Nanobody design against an Aquimarina STAS/SEC14 domain-containing protein

A lone tyrosine, set in a strand near the N-terminus, marks the site considered here on a STAS/SEC14 domain-containing protein from Aquimarina. The site also takes in the adjoining loop and a helical stretch, mixing acidic, polar and hydrophobic side chains. All structures and binding effects described here are computed, not measured.

Target sequence: MIATYDLDFCHIQIYNDYLVVTMNEGITVVPEHQNIMPGLVEQHFKNKPFVYISNRIHSYSVNPTTHLKSSKIENLIGIAVVSDNTLQKNQTKIEKAFFSKAFEYFTTMEEALQWKDSMIKNHSH

Starting nanobody: EVQLVESGGGVVQPGGSLRLSCVASRIDFSRNVFAWYRQTPGNQRDWLATIFSAGTTNYADSVKGRFTVSRDNAKNTVYLQMNSLRPEDTALYYCRDLNGRYWGQGTLVTVSS

Modelled complex:
């Protein structure tokens, strides 16, 4: 773990080729929440591919149009959702339609990290 | 202990400008990421702007184009330049260290008609 950030709506953990975002209990994620992403990308992932892992351990809502904004981040190559909650599984099906790159659902962080490794390997030269 | 001290608040007419300062102590200022928030009575704190250690900035849509965040690592200070102020900008303004859990005590900005 390289760095952490505490925002008013989430906690962010930074790693070499991925970040883990844990949204706070009871929030609604909207496109404005992505406004911090260009700065994070410039500081930690400049000119290299990375994966965003959504660790959904709390109850919250996502406005799926948020992912249209995320799609514009050139070196974000995929989003993984980690949850064992069937409501979150159904929500991610809707969200996937709004993200133009790889978007996958997993029940464990281990599976998401294996997927992240595959995505980075297949992308990097 | 870590301290964040905001200053520069005051009373200003609509259309006016103010510059807020946040001086940080007992922190690795040059590596840390800072943000400005504001709070009106009865509401949660709203994020306004973030400045990263490399100088990259991000803004909430409500203040983009009017507010500018900057930093001076030699003075351990973060600034918020507020232009074209409106009555709805009246609030208590806070700075925050996003790498830690530290808030300042706030500085009051009043924009009176």
């Amino acid at each position: 773990m390289i760095a952490t950030y505490d925002l008013d709506f989430c906690h962010i953990q930074i790693y070499n080729d991925y970040l883990v975002v844990t949204m706070n209990e009871g929030i609604t994620v909207v496109p404005e929440h992505q406004n911090i992403m260009p700065g994070l990308v410039e500081q930690h992932f400049k000119n290299k591919p990375f994966v965003y892992i959504s660790n959904r351990i709390h109850s919250y809502s996502v406005n799926p149009t948020t992912h249209l904004k995320s799609s514009k981040i050139e070196n974000l190559i995929g989003i993984a959702v980690v949850s064992d909650n069937t409501l979150q599984k159904n929500q991610t099906k809707i969200e996937k339609a709004f993200f133009s790159k790889a978007f996958e659902y997993f029940t464990t962080m281990e599976e998401a990290l294996q997927w992240k490794d595959s995505m980075i390997k297949n992308h990097s030269h | 202990e870590v301290q964040l001290v905001e200053s520069g608040g005051g009373v200003v007419q609509p259309g006016g400008s103010l510059r807020l300062s946040c001086v940080a102590s007992r922190i690795d200022f040059s590596r840390n990421v800072f943000a400005w928030y504001r709070q009106t009575p009865g509401n949660q704190r709203d994020w306004l702007a973030t400045i990263f250690s490399a100088g990259t900035t991000n803004y909430a849509d409500s203040v983009k184009g009017r507010f500018t965040v900057s930093r001076d690592n030699a003075k351990n200070t973060v600034y918020l330049q507020m232009n074209s102020l409106r009555p709805e900008d009246t609030a208590l303004y806070y700075c925050r260290d996003l790498n830690g859990r530290y808030w300042g005590q706030g500085t009051l900005v009043t924009v009176s008609s």

Numbering runs sequentially along each chain and follows no antibody scheme. Residues belong to the binder unless marked as the target's. Each mutant is built on and compared with the reference, the best design so far, which is initially the starting nanobody.

Mutant 1. The binder is altered by Phe52Ile in CDR2 and Leu98Asn in CDR3. The starting nanobody cannot be placed reliably on the target, so its residues have no assignable contacts. The predicted grip loosens. The mutant also lacks a dependable pose, and lost hydrophobic surface is only a possible cause.

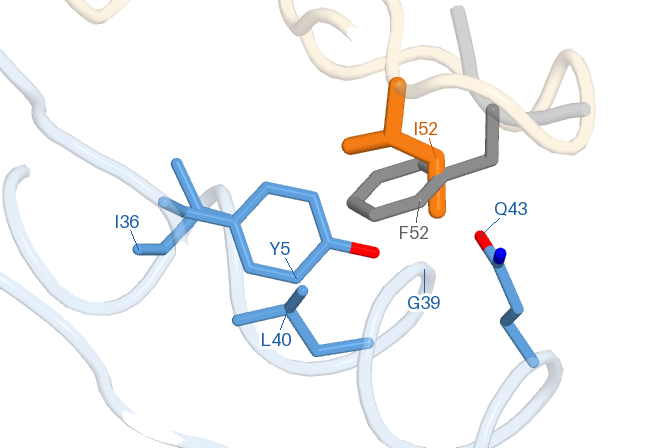
Phe52Ile is shown with target Tyr5, Ile36, Gly39, Leu40 and Gln43, with the old side chain gray, the new one orange and the target residues blue. Dashes in these pictures mark polar contacts in a single prediction; the description keeps to bonds found in a majority of the models.

Mutant 2. Following Val33Ile in CDR1 and Leu98Asn, the binder is expected to hold the target less tightly. Its placement stays uncertain. Leu98Asn is shared with mutant 1, which casts suspicion on a polar side chain there without isolating its effect.

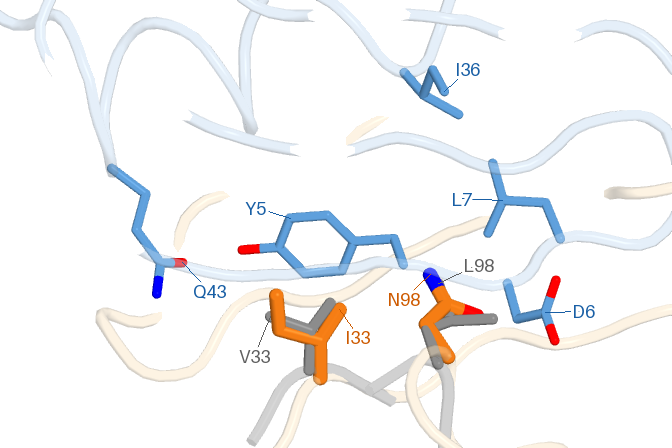
Leu98Asn and Val33Ile are shown with target Tyr5, Asp6, Leu7, Ile36 and Gln43.

Mutant 3. Predicted binding with Val33Ile and Phe52Tyr worsens. These conservative substitutions add only a methyl group and a hydroxyl, and there is no trustworthy interface to explain their cost.

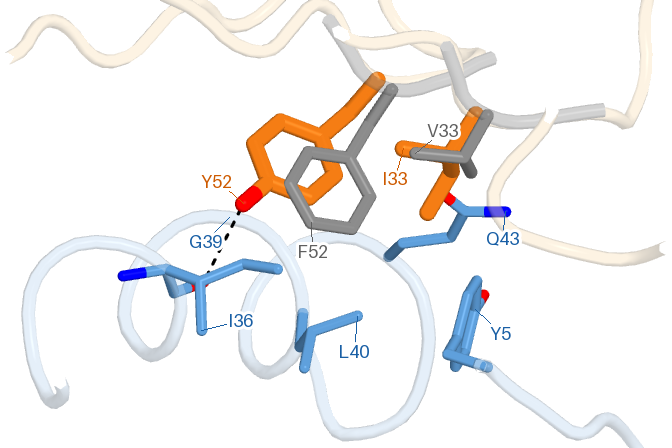
Phe52Tyr and Val33Ile are shown with target Tyr5, Ile36, Gly39, Leu40 and Gln43.

Mutant 4. Engineered into the reference, Ser53Ala in CDR2 and Arg96Tyr in CDR3 loosen modelled binding. The pose remains unresolved, though giving up a positive charge might be unhelpful against an acidic site.

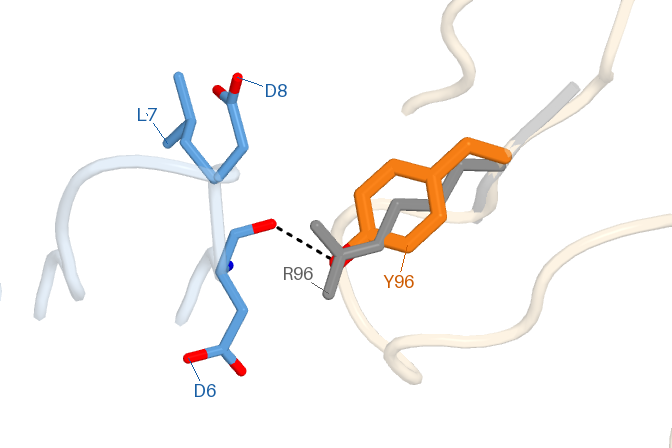
Arg96Tyr is shown with target Asp6, Leu7 and Asp8.

Mutant 5. If you make Ser53Gly and Asn58Arg in CDR2, computed binding goes down. Glycine frees the backbone and arginine adds length and charge, but neither effect can be tied to a contact.

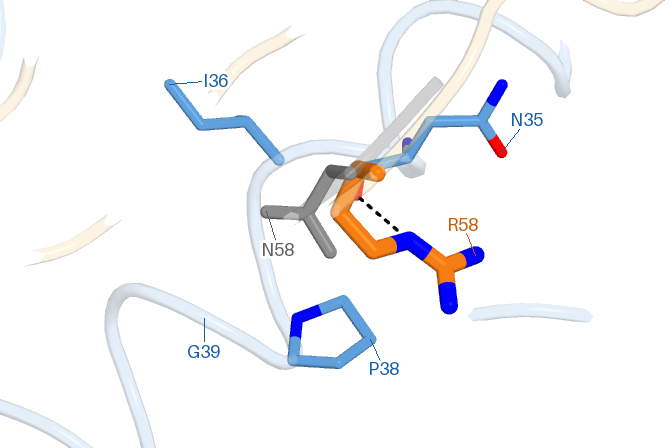
Asn58Arg is shown with target Asn35, Ile36, Pro38 and Gly39.

Mutant 6. The binder is altered by Ala54Ser in CDR2 and Asn99Ala in CDR3, adding a hydroxyl to one loop and taking an amide from the other. Its predicted grip weakens. With no settled pose, the cause is unknown.

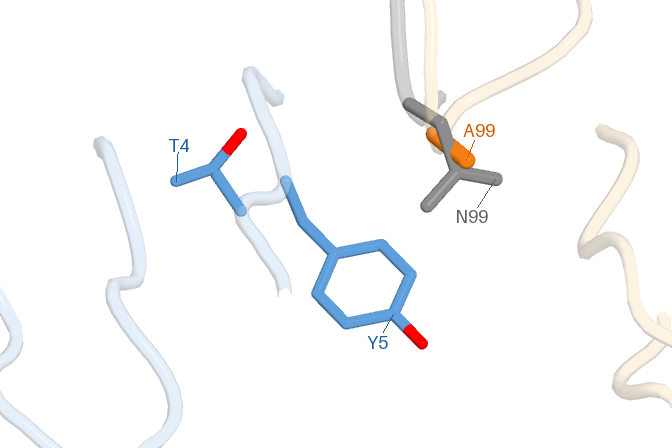
Asn99Ala is shown with target Thr4 and Tyr5.

Mutant 7. Following Leu98Arg and Asn99Thr in CDR3, the nanobody is predicted to bind less tightly. Leucine again gives way to a hydrophilic residue, but the placement is too doubtful to support an explanation. The starting nanobody remains the reference.

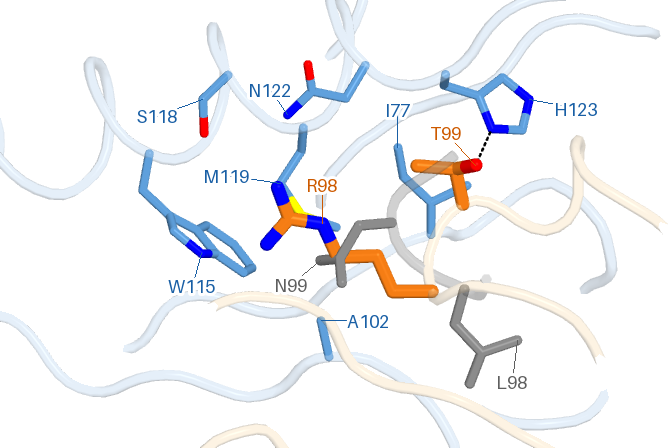
Leu98Arg and Asn99Thr are shown with target Ile77, Trp115, Met119 and His123, with the old binder laid onto the new pose.

Mutant 8. Thr50Tyr and Ala54Ile enlarge two CDR2 residues that have no established contacts. Predicted binding with this pair improves greatly, and the complex now has a well-defined pose. Tyr50 rests against target Asn35 and Ile36, while Ile54 meets target Glu42 and Gln43. The larger side chains probably cover helical surface that threonine and alanine cannot reach, though their shares cannot be separated. This mutant becomes the reference.

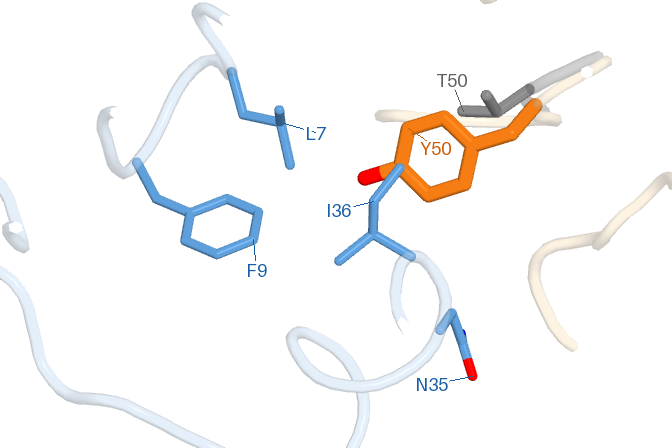
Thr50Tyr is shown with target Leu7, Phe9, Asn35 and Ile36.

Mutant 9. Asn58Ile replaces a residue that grazes target Asn35, Pro38 and Gly39, and Arg101Val in CDR3 replaces one that brushes target Asp6. Engineered into the reference, they tighten modelled binding. Ile58 packs against target Asn35 and Ile36, Val101 lies against target Asp6, and Arg96 gains a salt bridge to that aspartate. Closer packing and the ion pair plausibly outweigh the contacts lost between Tyr50 and target Asn35 and between Thr56 and target Gly39. Both substitutions carry forward.

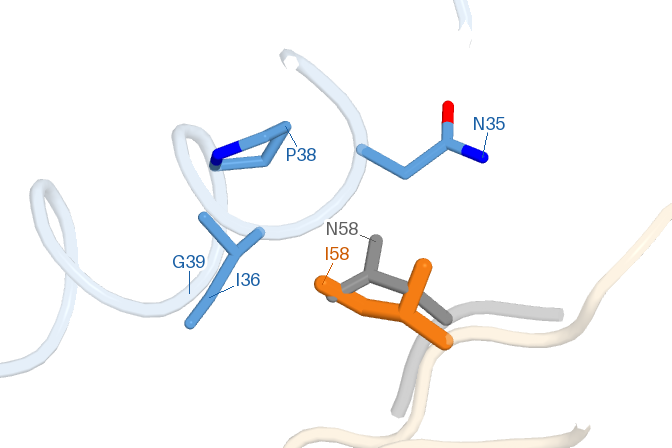
Asn58Ile is shown with target Asn35, Ile36, Pro38 and Gly39.

Mutant 10. Tyr50 touches target Ile36, and Ile54 touches target Glu42 and Gln43. If you make Tyr50Trp and Ile54Val, predicted binding goes down sharply. Val54 keeps the same partners, and Trp50 reaches target Leu7, Asn35 and Ile36. However, framework Tyr37 loses its hydrogen bond and packing with target Asp8, and framework Trp47 leaves target Asn35. The bulky indole may gain its contacts by pushing the framework away.

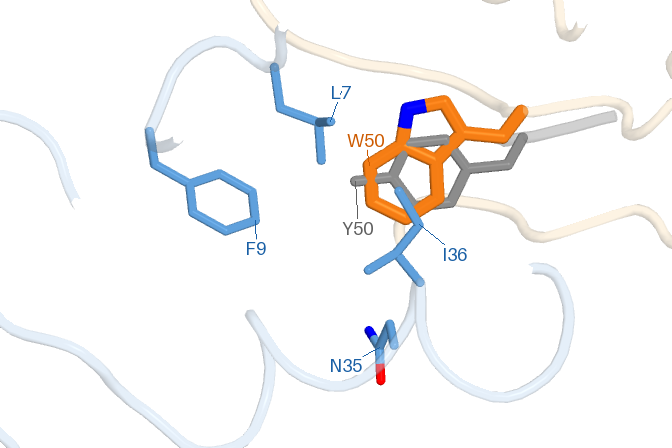
Tyr50Trp is shown with target Leu7, Phe9, Asn35 and Ile36.

Mutant 11. The binder is altered by Ser53Asp and Ile58Phe. Ser53 hydrogen-bonds to target Gln43 through backbone and side chain, and Ile58 sits on target Asn35 and Ile36. The predicted grip loosens greatly. Asp53 keeps only the side-chain bond, Phe58 moves to target Pro38 and Gly39, and Phe52 and Ile54 stop packing against target Gln43. A carboxylate near target Glu42, an oversized ring at position 58, or both could unseat CDR2.

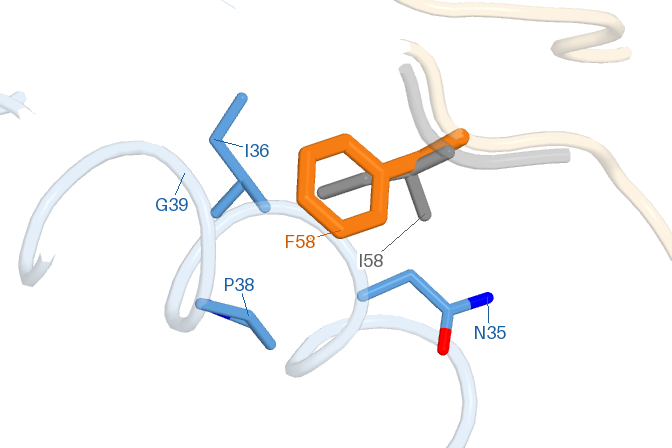
Ile58Phe is shown with target Asn35, Ile36, Pro38 and Gly39.

Mutant 12. Asn32Arg changes a CDR1 residue with no lasting target contact, while Arg96Lys changes one that forms a salt bridge with target Asp6 and hydrogen-bonds to its backbone. Following these substitutions, the nanobody is expected to bind more tightly. Lys96 keeps the arginine's interactions, Arg32 finds no steady partner, and Asn99 loses its packing against target Tyr5. The contacts do not explain the gain, although extra positive charge may suit the acidic site. This mutant becomes the reference.

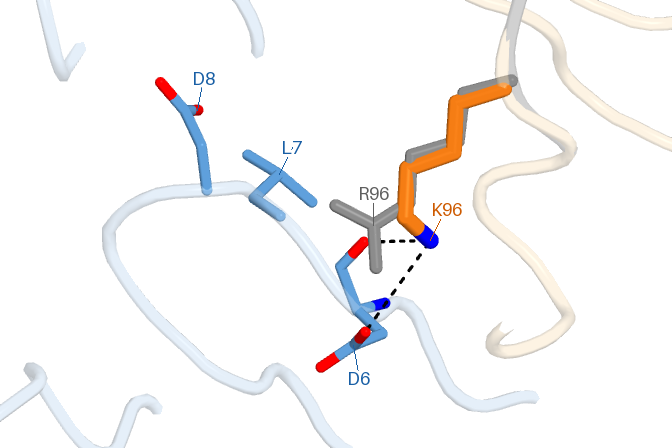
Arg96Lys is shown with target Asp6, Leu7 and Asp8.

Mutant 13. Leu98 shares a backbone-to-backbone hydrogen bond with target Asp6, and Asn99 bonds to the backbone of target Thr4. Computed binding with Leu98Ile and Asn99Val worsens. Ile98 keeps its bond and adds packing against target Tyr5 and Leu7, Val99 touches target Tyr5, and Val101 settles against target Asp6. The added packing may not repay the lost bond to target Thr4, which valine's side chain cannot make.

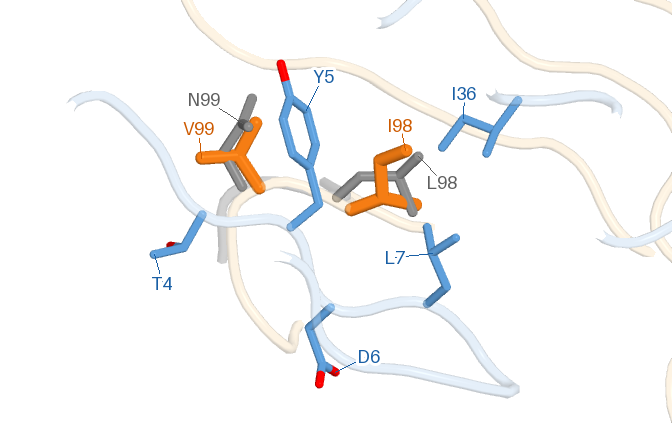
Leu98Ile and Asn99Val are shown with target Thr4, Tyr5, Asp6, Leu7 and Ile36.

Mutant 14. Phe52Leu removes a ring spanning target Ile36, Gly39, Leu40 and Gln43, and Ile58Ser shortens a residue lying on target Asn35 and Ile36. Engineered into the reference, they loosen predicted binding severely. Leu52 reaches only target Gly39 and Leu40, Ser58 touches target Asn35 and bonds to its backbone, and Ser53 loses its backbone bond to target Gln43. Reduced cover over the helix probably costs more than is recovered by new packing of Tyr50, Leu98 and Asn99 against target Asn35, Leu7 and Tyr5, respectively.

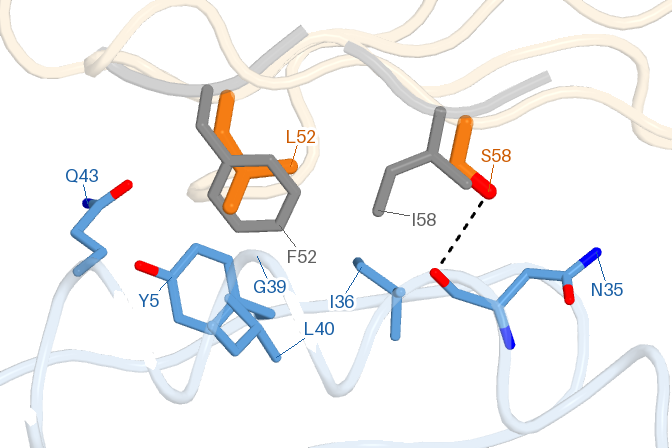
Phe52Leu and Ile58Ser are shown with target Asn35, Ile36, Gly39, Leu40 and Gln43.

Mutant 15. Tyr50 lies against target Ile36, and Asn99 bonds to the backbone of target Thr4. If you make Tyr50Glu and Asn99Arg, modelled binding falls steeply. The binder can no longer be placed with confidence. An acid beside a hydrophobic residue on an already acidic surface is a likely liability, though Arg99 may contribute.

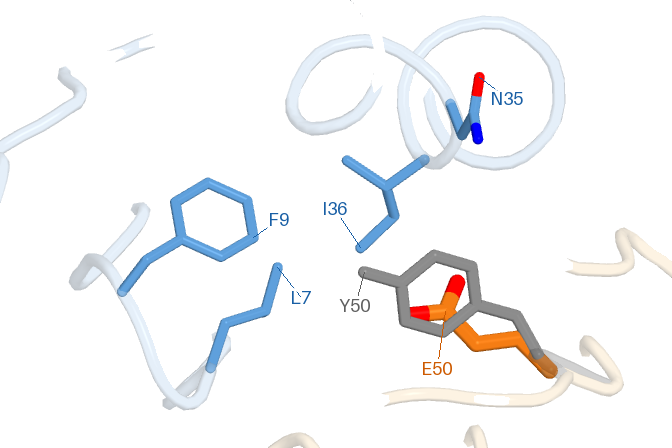
Tyr50Glu is shown with target Leu7, Phe9, Asn35 and Ile36, with the mutant laid onto the earlier design's pose.

Mutant 16. The binder is altered by Leu98Ser and Gly100Glu, where Leu98 pairs with the backbone of target Asp6 and Gly100 just brushes that residue. Its predicted grip becomes much weaker. The pose shifts: Ser98 touches target Tyr5 without the backbone bond, and Glu100 has no stable partner. Tyr37 lets go of target Asp8, Trp47 moves from target Asn35 to target Asp6, and Arg31 and Val33 pick up target Gln43. Repulsion between Glu100 and target Asp6, or loss of leucine's bulk or glycine's flexibility, could drive the move. The reference stands.

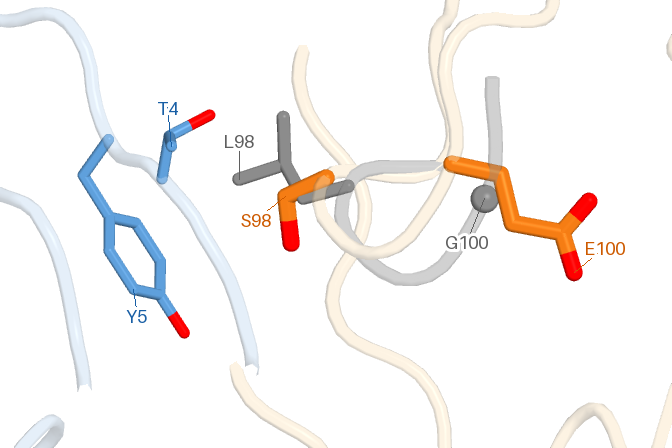
Leu98Ser and Gly100Glu are shown with target Thr4 and Tyr5, with the old binder laid onto the new pose.

The best design overall is mutant 12, carrying Asn32Arg, Thr50Tyr, Ala54Ile, Asn58Ile, Arg96Lys and Arg101Val. It has a confidently modelled interface and is predicted to bind far better than the starting nanobody.

Final sequence: EVQLVESGGGVVQPGGSLRLSCVASRIDFSRRVFAWYRQTPGNQRDWLAYIFSIGTTIYADSVKGRFTVSRDNAKNTVYLQMNSLRPEDTALYYCKDLNGVYWGQGTLVTVSS

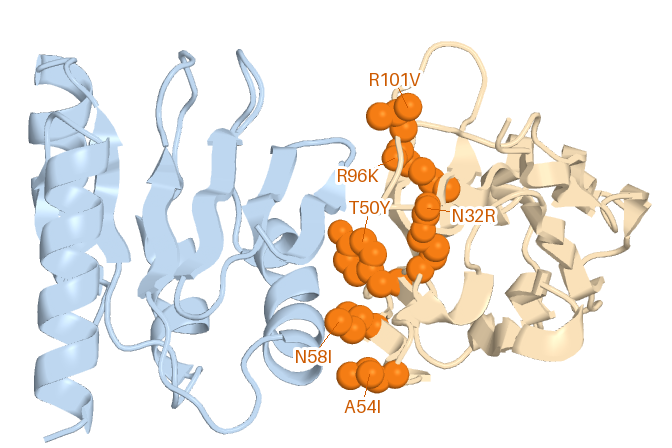
The whole final complex is shown with the target pale blue, the binder pale orange and the side chains that differ from the start as orange spheres.

Because the substitutions come in pairs, preferences at single positions are inferences. Along the target's helix, the predictions favor a closely fitted, largely hydrophobic CDR2: tyrosine at 50 and isoleucine at 58 over target Ile36, phenylalanine at 52 across the helical face, and isoleucine at 54 against target Glu42 and Gln43. Small hydroxyl residues complete this surface, with Ser53 bonding to target Gln43 and Thr56 to target Glu42. Framework Trp47 adds packing against target Asn35.

Along the strand and loop, the predictions favor mostly polar recognition: lysine at 96 paired with target Asp6, leucine at 98 holding its backbone bond to the same residue, asparagine at 99 bonding to target Thr4, and framework Tyr37 engaging target Asp8. Val33 supplies a small hydrophobic contact with target Tyr5. The predictions argue against acids at 50, 53 or 100, bulkier rings at 50 or 58, smaller side chains at 52 and 58, and extra packing bought at the expense of existing hydrogen bonds.